Building a nanobody against an RTX toxin-activating lysine-acyltransferase, one change at a time

The target is an RTX toxin-activating lysine-acyltransferase from unclassified Roseateles; the sequence may be one domain of the full protein.

Target: MKGEADVNHRRANEDIGAMVRFAGARPSHGGTSLARFSHALSFAHGLGQTKVFYNGFGQCTGFVVWALLVPDVERRVIRTKRLELHDFEWNEGDSLWIIDFLTRPGSLRPALEYMRDELFKDYRTVSYGRNRNGELVFKRAGRDSKSAFWSSAGDPSREGT

Starting nanobody, numbered sequentially from its first residue: QVQLVESGGGLVQAGGSLRLSCAASGSDFSINAVGWYRQAPGKQRELVAAITSTGLTYYADSVKGRFTISRDNAKNTVYLQMNSLKPGDTAVYYCNLQEQRGGRVVRYWGQGTQVTVSS

Here is the predicted structure of the unmutated complex.
């Protein structure tokens, strides 16, 4: 059983390290507190609410981190325009929120297809923020919408930062 | 199917200690998050403590420093050591297991165990 615990920690370190290295190379994350970012990734990973995408060479091509919010937390996030969660808030409810999602160019469509068809197949809506001219703007997209998040035909470059 | 069985509740005097146990079957809790919630009469259920699959812990402010959550993966069991108990800790305590299934979380609850702290 000691080997099982070692595998869990090693997997966590590999995934979290990949996400931190990938995000740290992006201008969008240049002002991010390392302490808060690494804590959030570690906690979300321990909940099973991260997915790192690796290519055939083992290189990280992107990742997604999500939360499952209750209405009260949703309202606070929307009201404050701050997507900051206390540890207990990450999975209290059933409303799917993308907390962070990054891919390199060329990997966005396969990641979105996996998220749509496999990872989040049981969800009808997704909520997420995007930066528009320095302001955080929240969107909620249903599967019957033309949102680039759910559409296989769209180019969501404006959403994949 | 997943089943959670709590044990270790009871009546204790203020300042005393209790150790709660939650044994899981039908799920490998070593890869899942596990928590303890409590509910006093007339109040909403509240999260008391949680432990992730990698051992990160959370504690409510009201119990921080007095309660300790831990897990024994070999026994598929999670524990809550409750020290320096106060009458305000009186509640039914519920074990909670959160199982990830393709981005969806499935939550399982135990039947609850009563903790009563007398003054």
């Amino acid at each position: 059983m000691k080997g099982e615990a070692d595998v869990n920690h090693r997997r966590a370190n590999e995934d979290i390290g990949a996400m931190v290295r990938f995000a740290g190379a992006r201008p969008s994350h240049g002002g991010t507190s390392l302490a808060r970012f690494s804590h959030a990734l570690s906690f979300a990973h321990g909940l099973g609410q991260t997915k790192v995408f690796y290519n055939g060479f083992g290189q990280c091509t992107g990742f997604v981190v999500w939360a499952l919010l209750v209405p009260d937390v949703e309202r606070r996030v929307i009201r404050t325009k701050r997507l900051e969660l206390h540890d207990f808030e990450w999975n209290e409810g059933d409303s799917l929120w993308i907390i962070d999602f990054l891919t390199r160019p060329g990997s966005l469509r396969p990641a979105l297809e996996y998220m749509r068809d496999e990872l989040f197949k049981d969800y009808r809506t997704v909520s997420y923020g995007r930066n528009r001219n320095g302001e955080l703007v929240f969107k909620r997209a249903g599967r019957d919408s033309k949102s680039a998040f759910w559409s296989s035909a769209g180019d969501p470059s404006r959403e994949g930062t | 199917q997943v089943q959670l069985v709590e044990s270790g509740g009871g009546l204790v005097q203020a300042g005393g200690s209790l150790r709660l146990s939650c044994a899981a079957s039908g799920s490998d809790f070593s890869i899942n998050a596990v928590g303890w919630y409590r509910q006093a009469p007339g109040k909403q259920r509240e999260l008391v403590a949680a432990i992730t699959s990698t051992g990160l812990t959370y504690y409510a402010d009201s119990v921080k420093g007095r309660f300790t959550i831990s897990r024994d993966n070999a026994k598929n069991t999670v524990y809550l050591q409750m020290n320096s108990l106060k009458p305000g800790d009186t509640a039914v305590y519920y074990c909670n297991l959160q199982e990830q299934r393709g981005g969806r979380v499935v939550r399982y609850w135990g039947q609850g165990t009563q903790v009563t702290v007398s003054s």

All structures and binding outcomes described here were computed by a model; none was measured in a laboratory.

1. The first step changes G102->S in CDR3, the starting design being the baseline. G102 lies lightly against the target's E118, L119 and F120, with no side chain of its own. The change is strongly disfavored by the calculation, so G102 stays. With serine, the model no longer settles on a reliable way for the two proteins to dock, and no new contacts can be read. Serine is small, but it is still larger than glycine, and a likely reason is that this close spot has little room for any side chain.

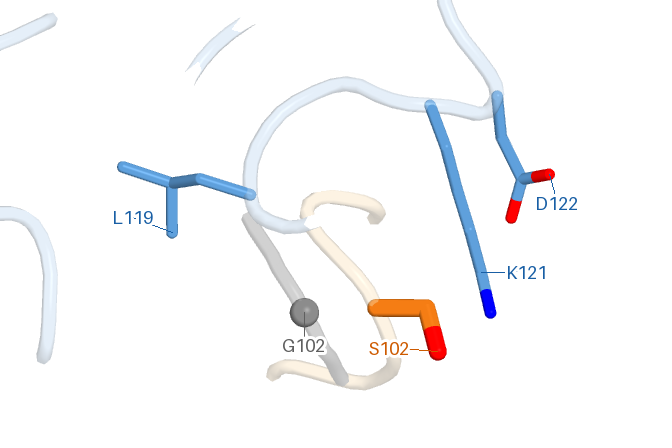
G102->S, with the old side chain in gray, the new one in orange and the target's L119, K121 and D122 in blue. Throughout, dashed lines are the polar contacts of just the one model drawn; the text follows the consensus of the predictions, so the two can differ.

2. The next change is Q100->M, also in CDR3. Q100 is a polar residue whose side chain hydrogen-bonds to the backbone of the target's L47 and to Q49, while resting against L47 and G48. The calculation favors methionine, and the change joins the baseline. M100 gives up those hydrogen bonds and lies against the target's G48, Q49 and W66 instead. Elsewhere, the binder's own framework residue L47 loses its contact with the target's F88. The gain probably reflects a greasy side chain suiting the broad aromatic surface of W66 better than a polar one.

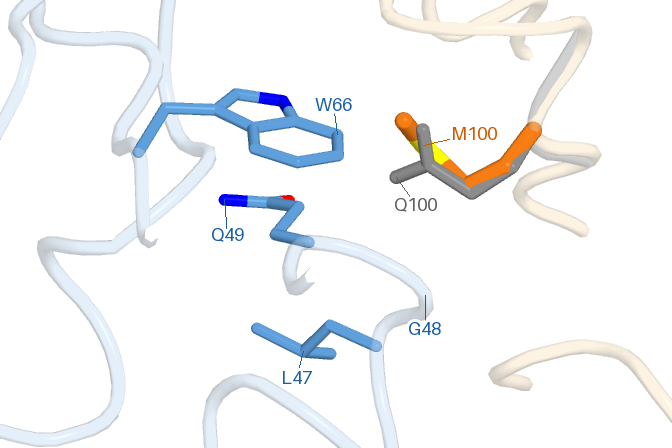
Q100->M beside the target's L47, G48, Q49 and W66.

3. This step returns to CDR3 with G102->R. In the current baseline, G102 only brushes the target's W66 and L119. Arginine brings a long, positively charged side chain, and the calculation disfavors it heavily; glycine is kept. The predicted complex loses its dependable arrangement, so there is no arginine contact to interpret. Size is again the simplest explanation, since serine, which carries no charge, also fared badly here.

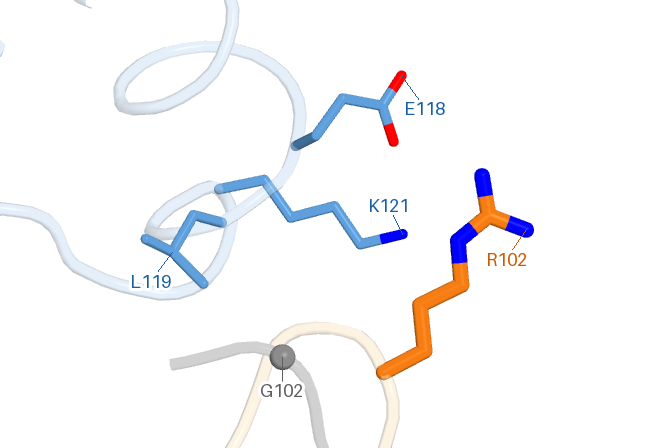
G102->R laid onto the earlier design's pose, near the target's E118, L119 and K121.

4. In CDR2, the change is T54->P. T54 sits against the target's N8, and its backbone hydrogen-bonds to H9. Proline is strongly disfavored by the calculation, and the baseline keeps threonine. The model finds no trustworthy placement for this variant. Proline stiffens the chain, which may be poorly tolerated where the backbone itself makes a contact.

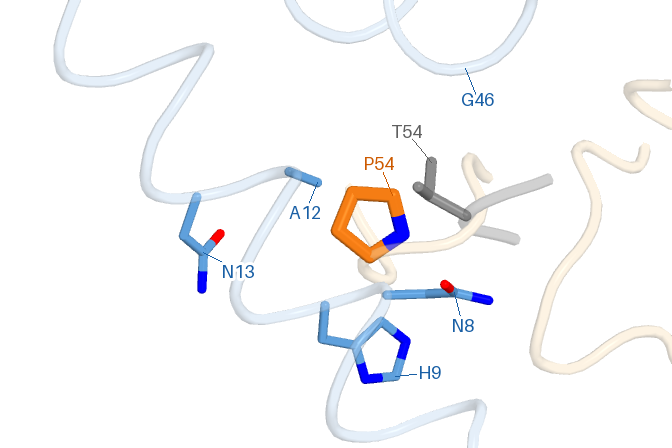
T54->P near the target's N8, H9, A12, N13 and G46.

5. Position 102 comes up once more, now as G102->W. The glycine still has only its light touch on the target's W66 and L119, and tryptophan would place a large aromatic ring there. The calculation disfavors this by a wide margin, and G102 remains. Once more the docking becomes unreliable. Small, charged and aromatic replacements have now all been tried at this position, and lack of space is an inference that fits all three.

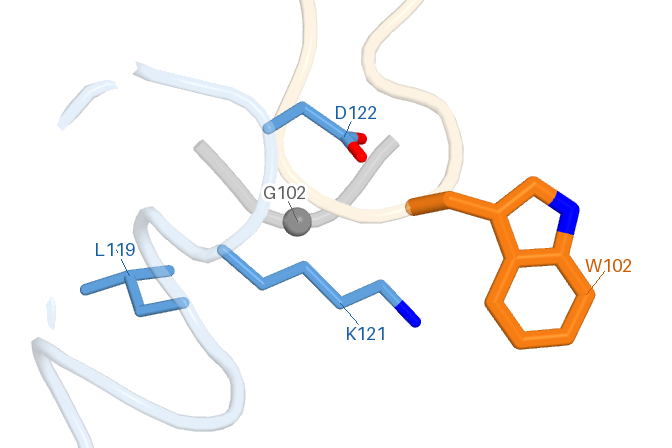
G102->W laid onto the earlier design's pose, near the target's L119, K121 and D122.

6. Near the end of CDR3, the change is R107->T. The arginine side chain hydrogen-bonds to the backbone of the target's N91 and G93 and forms a salt bridge with D94. Threonine is much disfavored by the calculation, so R107 stays in the baseline. No credible bound arrangement emerges for the variant. Threonine is short and uncharged, so it cannot replace the salt bridge to D94, which probably matters here.

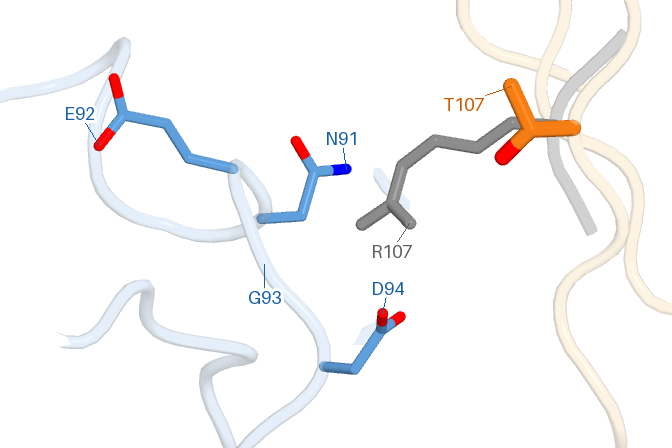
R107->T laid onto the earlier design's pose, near the target's N91, E92, G93 and D94.

7. The change in CDR1 is S30->K. S30 is a small polar residue whose backbone hydrogen-bonds to the target's N8. Lysine is longer and positively charged. The calculation disfavors it strongly, and serine is retained. The nanobody is now predicted to sit differently on the target, and K30 has no lasting contact with it. Lysine's extra bulk may be hard to fit where the backbone comes so close, although the contacts alone do not settle the matter.

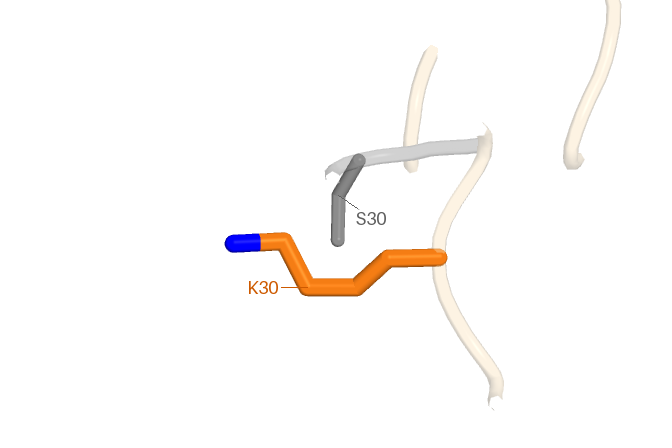
S30->K, with the old binder laid onto the new pose and no target residue close enough to be drawn.

8. Back in CDR2, the step is S53->R. S53 meets the target's G46 in two ways: backbone to backbone, and through its side chain to the backbone of G46. Arginine is disfavored by the calculation, and by a large margin, leaving S53 in place. The model cannot place the variant with any assurance. The likely trouble is size, as a long side chain replaces a small one at a tight contact.

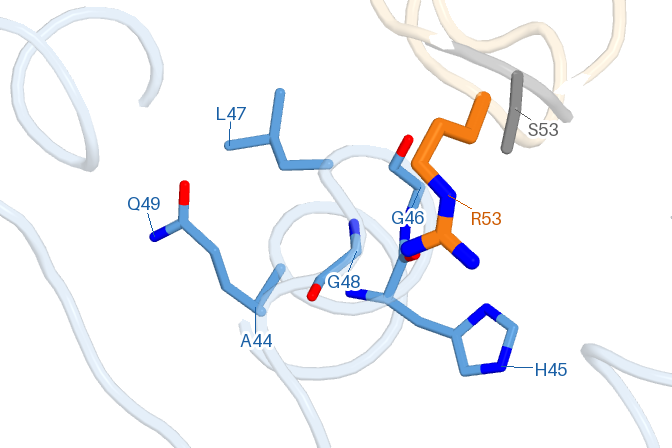
S53->R laid onto the earlier design's pose, near the target's A44, H45, G46, L47, G48 and Q49.

9. Another CDR2 change follows, L56->R. L56 is a greasy residue resting against the target's S42 and F43. The calculation sets arginine far below the baseline, which keeps leucine. No dependable complex is predicted. A charged side chain is a poor match for the aromatic face of F43, and that mismatch probably contributes.

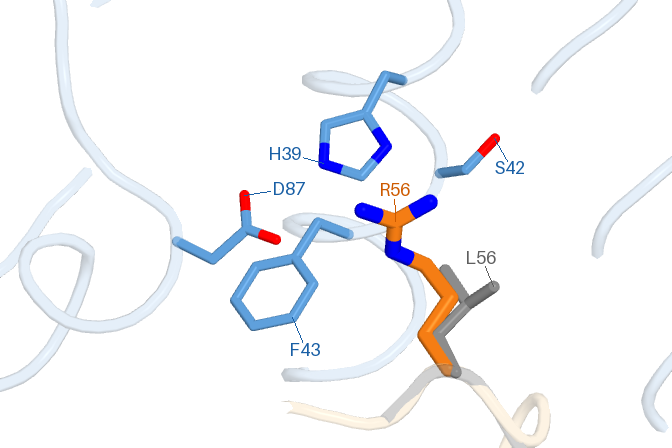
L56->R laid onto the earlier design's pose, near the target's H39, S42, F43 and D87.

10. Next door, the change is G55->D. G55 has no lasting contact with the target, so this step adds a negatively charged side chain where there was none. Aspartate is favored by the calculation and enters the baseline beside M100. D55 makes only a slight contact with the target's H9. A polar, acidic group can pair well with histidine, which may help, but so light a touch does not fully explain the gain.

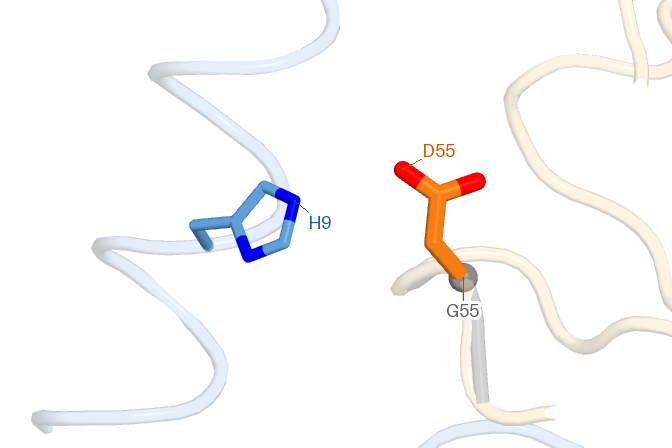
G55->D beside the target's H9.

11. L56 is changed again, this time L56->G. The leucine still covers the target's S42 and F43, and glycine would remove its side chain altogether. The result is heavily disfavored by the calculation, and L56 stays. The predicted docking is no longer reliable. Arginine kept bulk at this position but added charge, while glycine adds no charge but loses the bulk; both lack leucine's greasy surface, which is probably what F43 needs.

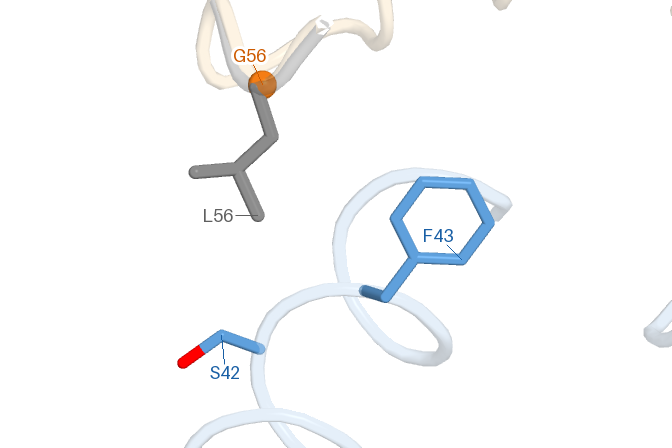
L56->G laid onto the earlier design's pose, near the target's S42 and F43.

12. The change R107->Y puts an aromatic ring where the arginine bonds to the backbone of the target's N91 and G93 and pairs with D94. Tyrosine is strongly disfavored by the calculation, and the arginine is kept. The model offers no solid pose. Tyrosine is much larger than threonine but equally uncharged, so the loss of positive charge opposite D94 is a reason that fits both variants.

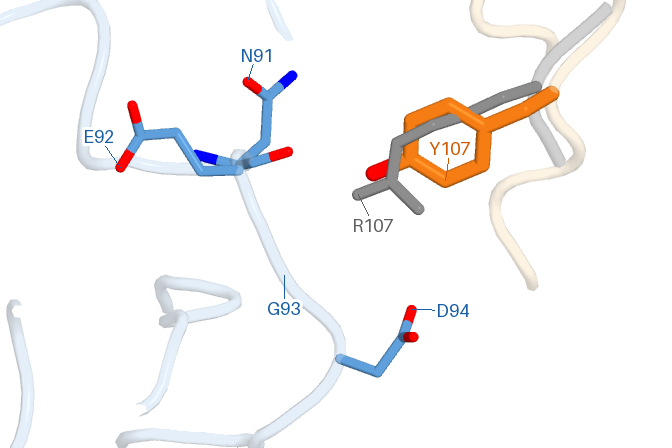
R107->Y laid onto the earlier design's pose, near the target's N91, E92, G93 and D94.

13. Still in CDR3, the step is R104->P. R104 forms a salt bridge with the target's D122 and also lies against D122 and Y123. The calculation disfavors proline severely, so R104 remains. The variant has no reliable predicted complex. Proline carries no charge to pair with D122, which is a likely part of the problem.

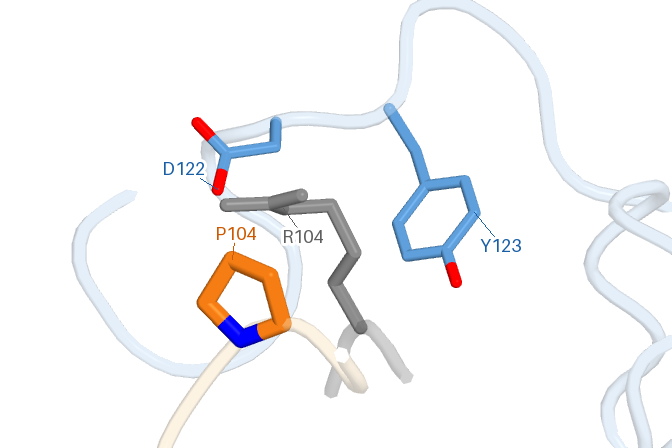
R104->P laid onto the earlier design's pose, near the target's D122 and Y123.

14. In CDR1, the change is N32->S, a swap of one polar residue for a smaller one. N32 has no steady contact with the target. Serine is favored by the calculation and is carried forward with M100 and D55. S32 does not touch the target either. Elsewhere, D55 now hydrogen-bonds to the target's H9, while G103 loses a backbone hydrogen bond to W66 and R104 loses its contact with Y123. These mixed shifts do not clearly explain the gain; any effect of S32 must be indirect.

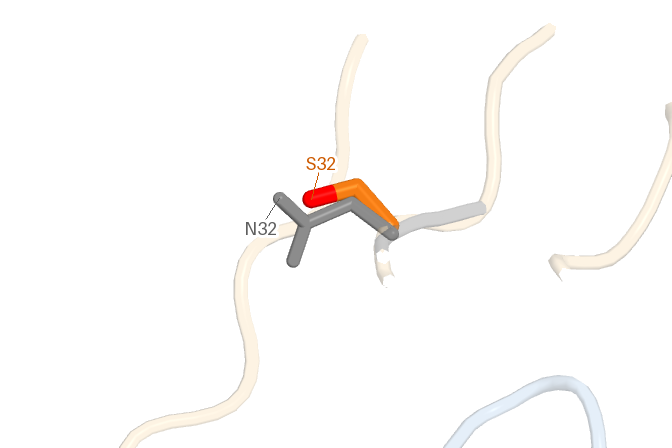
N32->S, with no target residue close enough to be drawn.

15. The last step is V34->M, also in CDR1. V34 has no steady contact with the target, and the change trades one greasy side chain for a longer one. The calculation is indifferent, ranking the two about equal, and the baseline keeps valine. M34 does not reach the target, though the backbone hydrogen bond from S53 to the target's N8 disappears. With so little difference in the outcome, there is not much to explain.

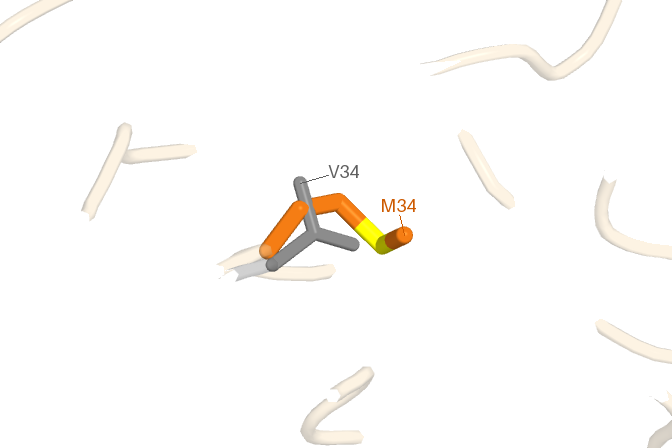
V34->M, with no target residue close enough to be drawn.

The best design overall is the one reached at step 14, carrying Q100->M, G55->D and N32->S. The calculation favors it by a wide margin over the starting nanobody.

Final nanobody: QVQLVESGGGLVQAGGSLRLSCAASGSDFSISAVGWYRQAPGKQRELVAAITSTDLTYYADSVKGRFTISRDNAKNTVYLQMNSLKPGDTAVYYCNLQEMRGGRVVRYWGQGTQVTVSS

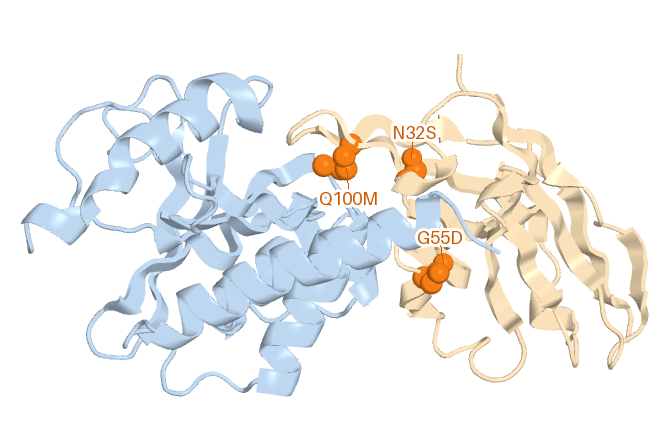
The whole final complex, with the target in pale blue, the binder in pale orange and the side chains that differ from the start shown as orange spheres.

What this target wants from a binder

The predictions favor a binder that matches several distinct patches. Around the target's F43, they favor a greasy side chain, with leucine at 56 preferred to both a charged residue and none. Near W66, methionine at 100 is preferred to glutamine, even at the cost of hydrogen bonds.

The acidic residues call for positive charge. R107 faces D94, and neither neutral replacement is tolerated in the calculation. R104 faces D122, though only proline was tried there, so its stiffness could also be to blame. Near H9, an aspartate at 55 is favored.

Where the backbone lies close, the predictions favor restraint: glycine at 102, and small serines at 30 and 53, where only a long, charged replacement was tested. Proline at 54 is best avoided. Finally, N32->S suggests that a residue away from the target can still matter, for reasons the contacts leave open.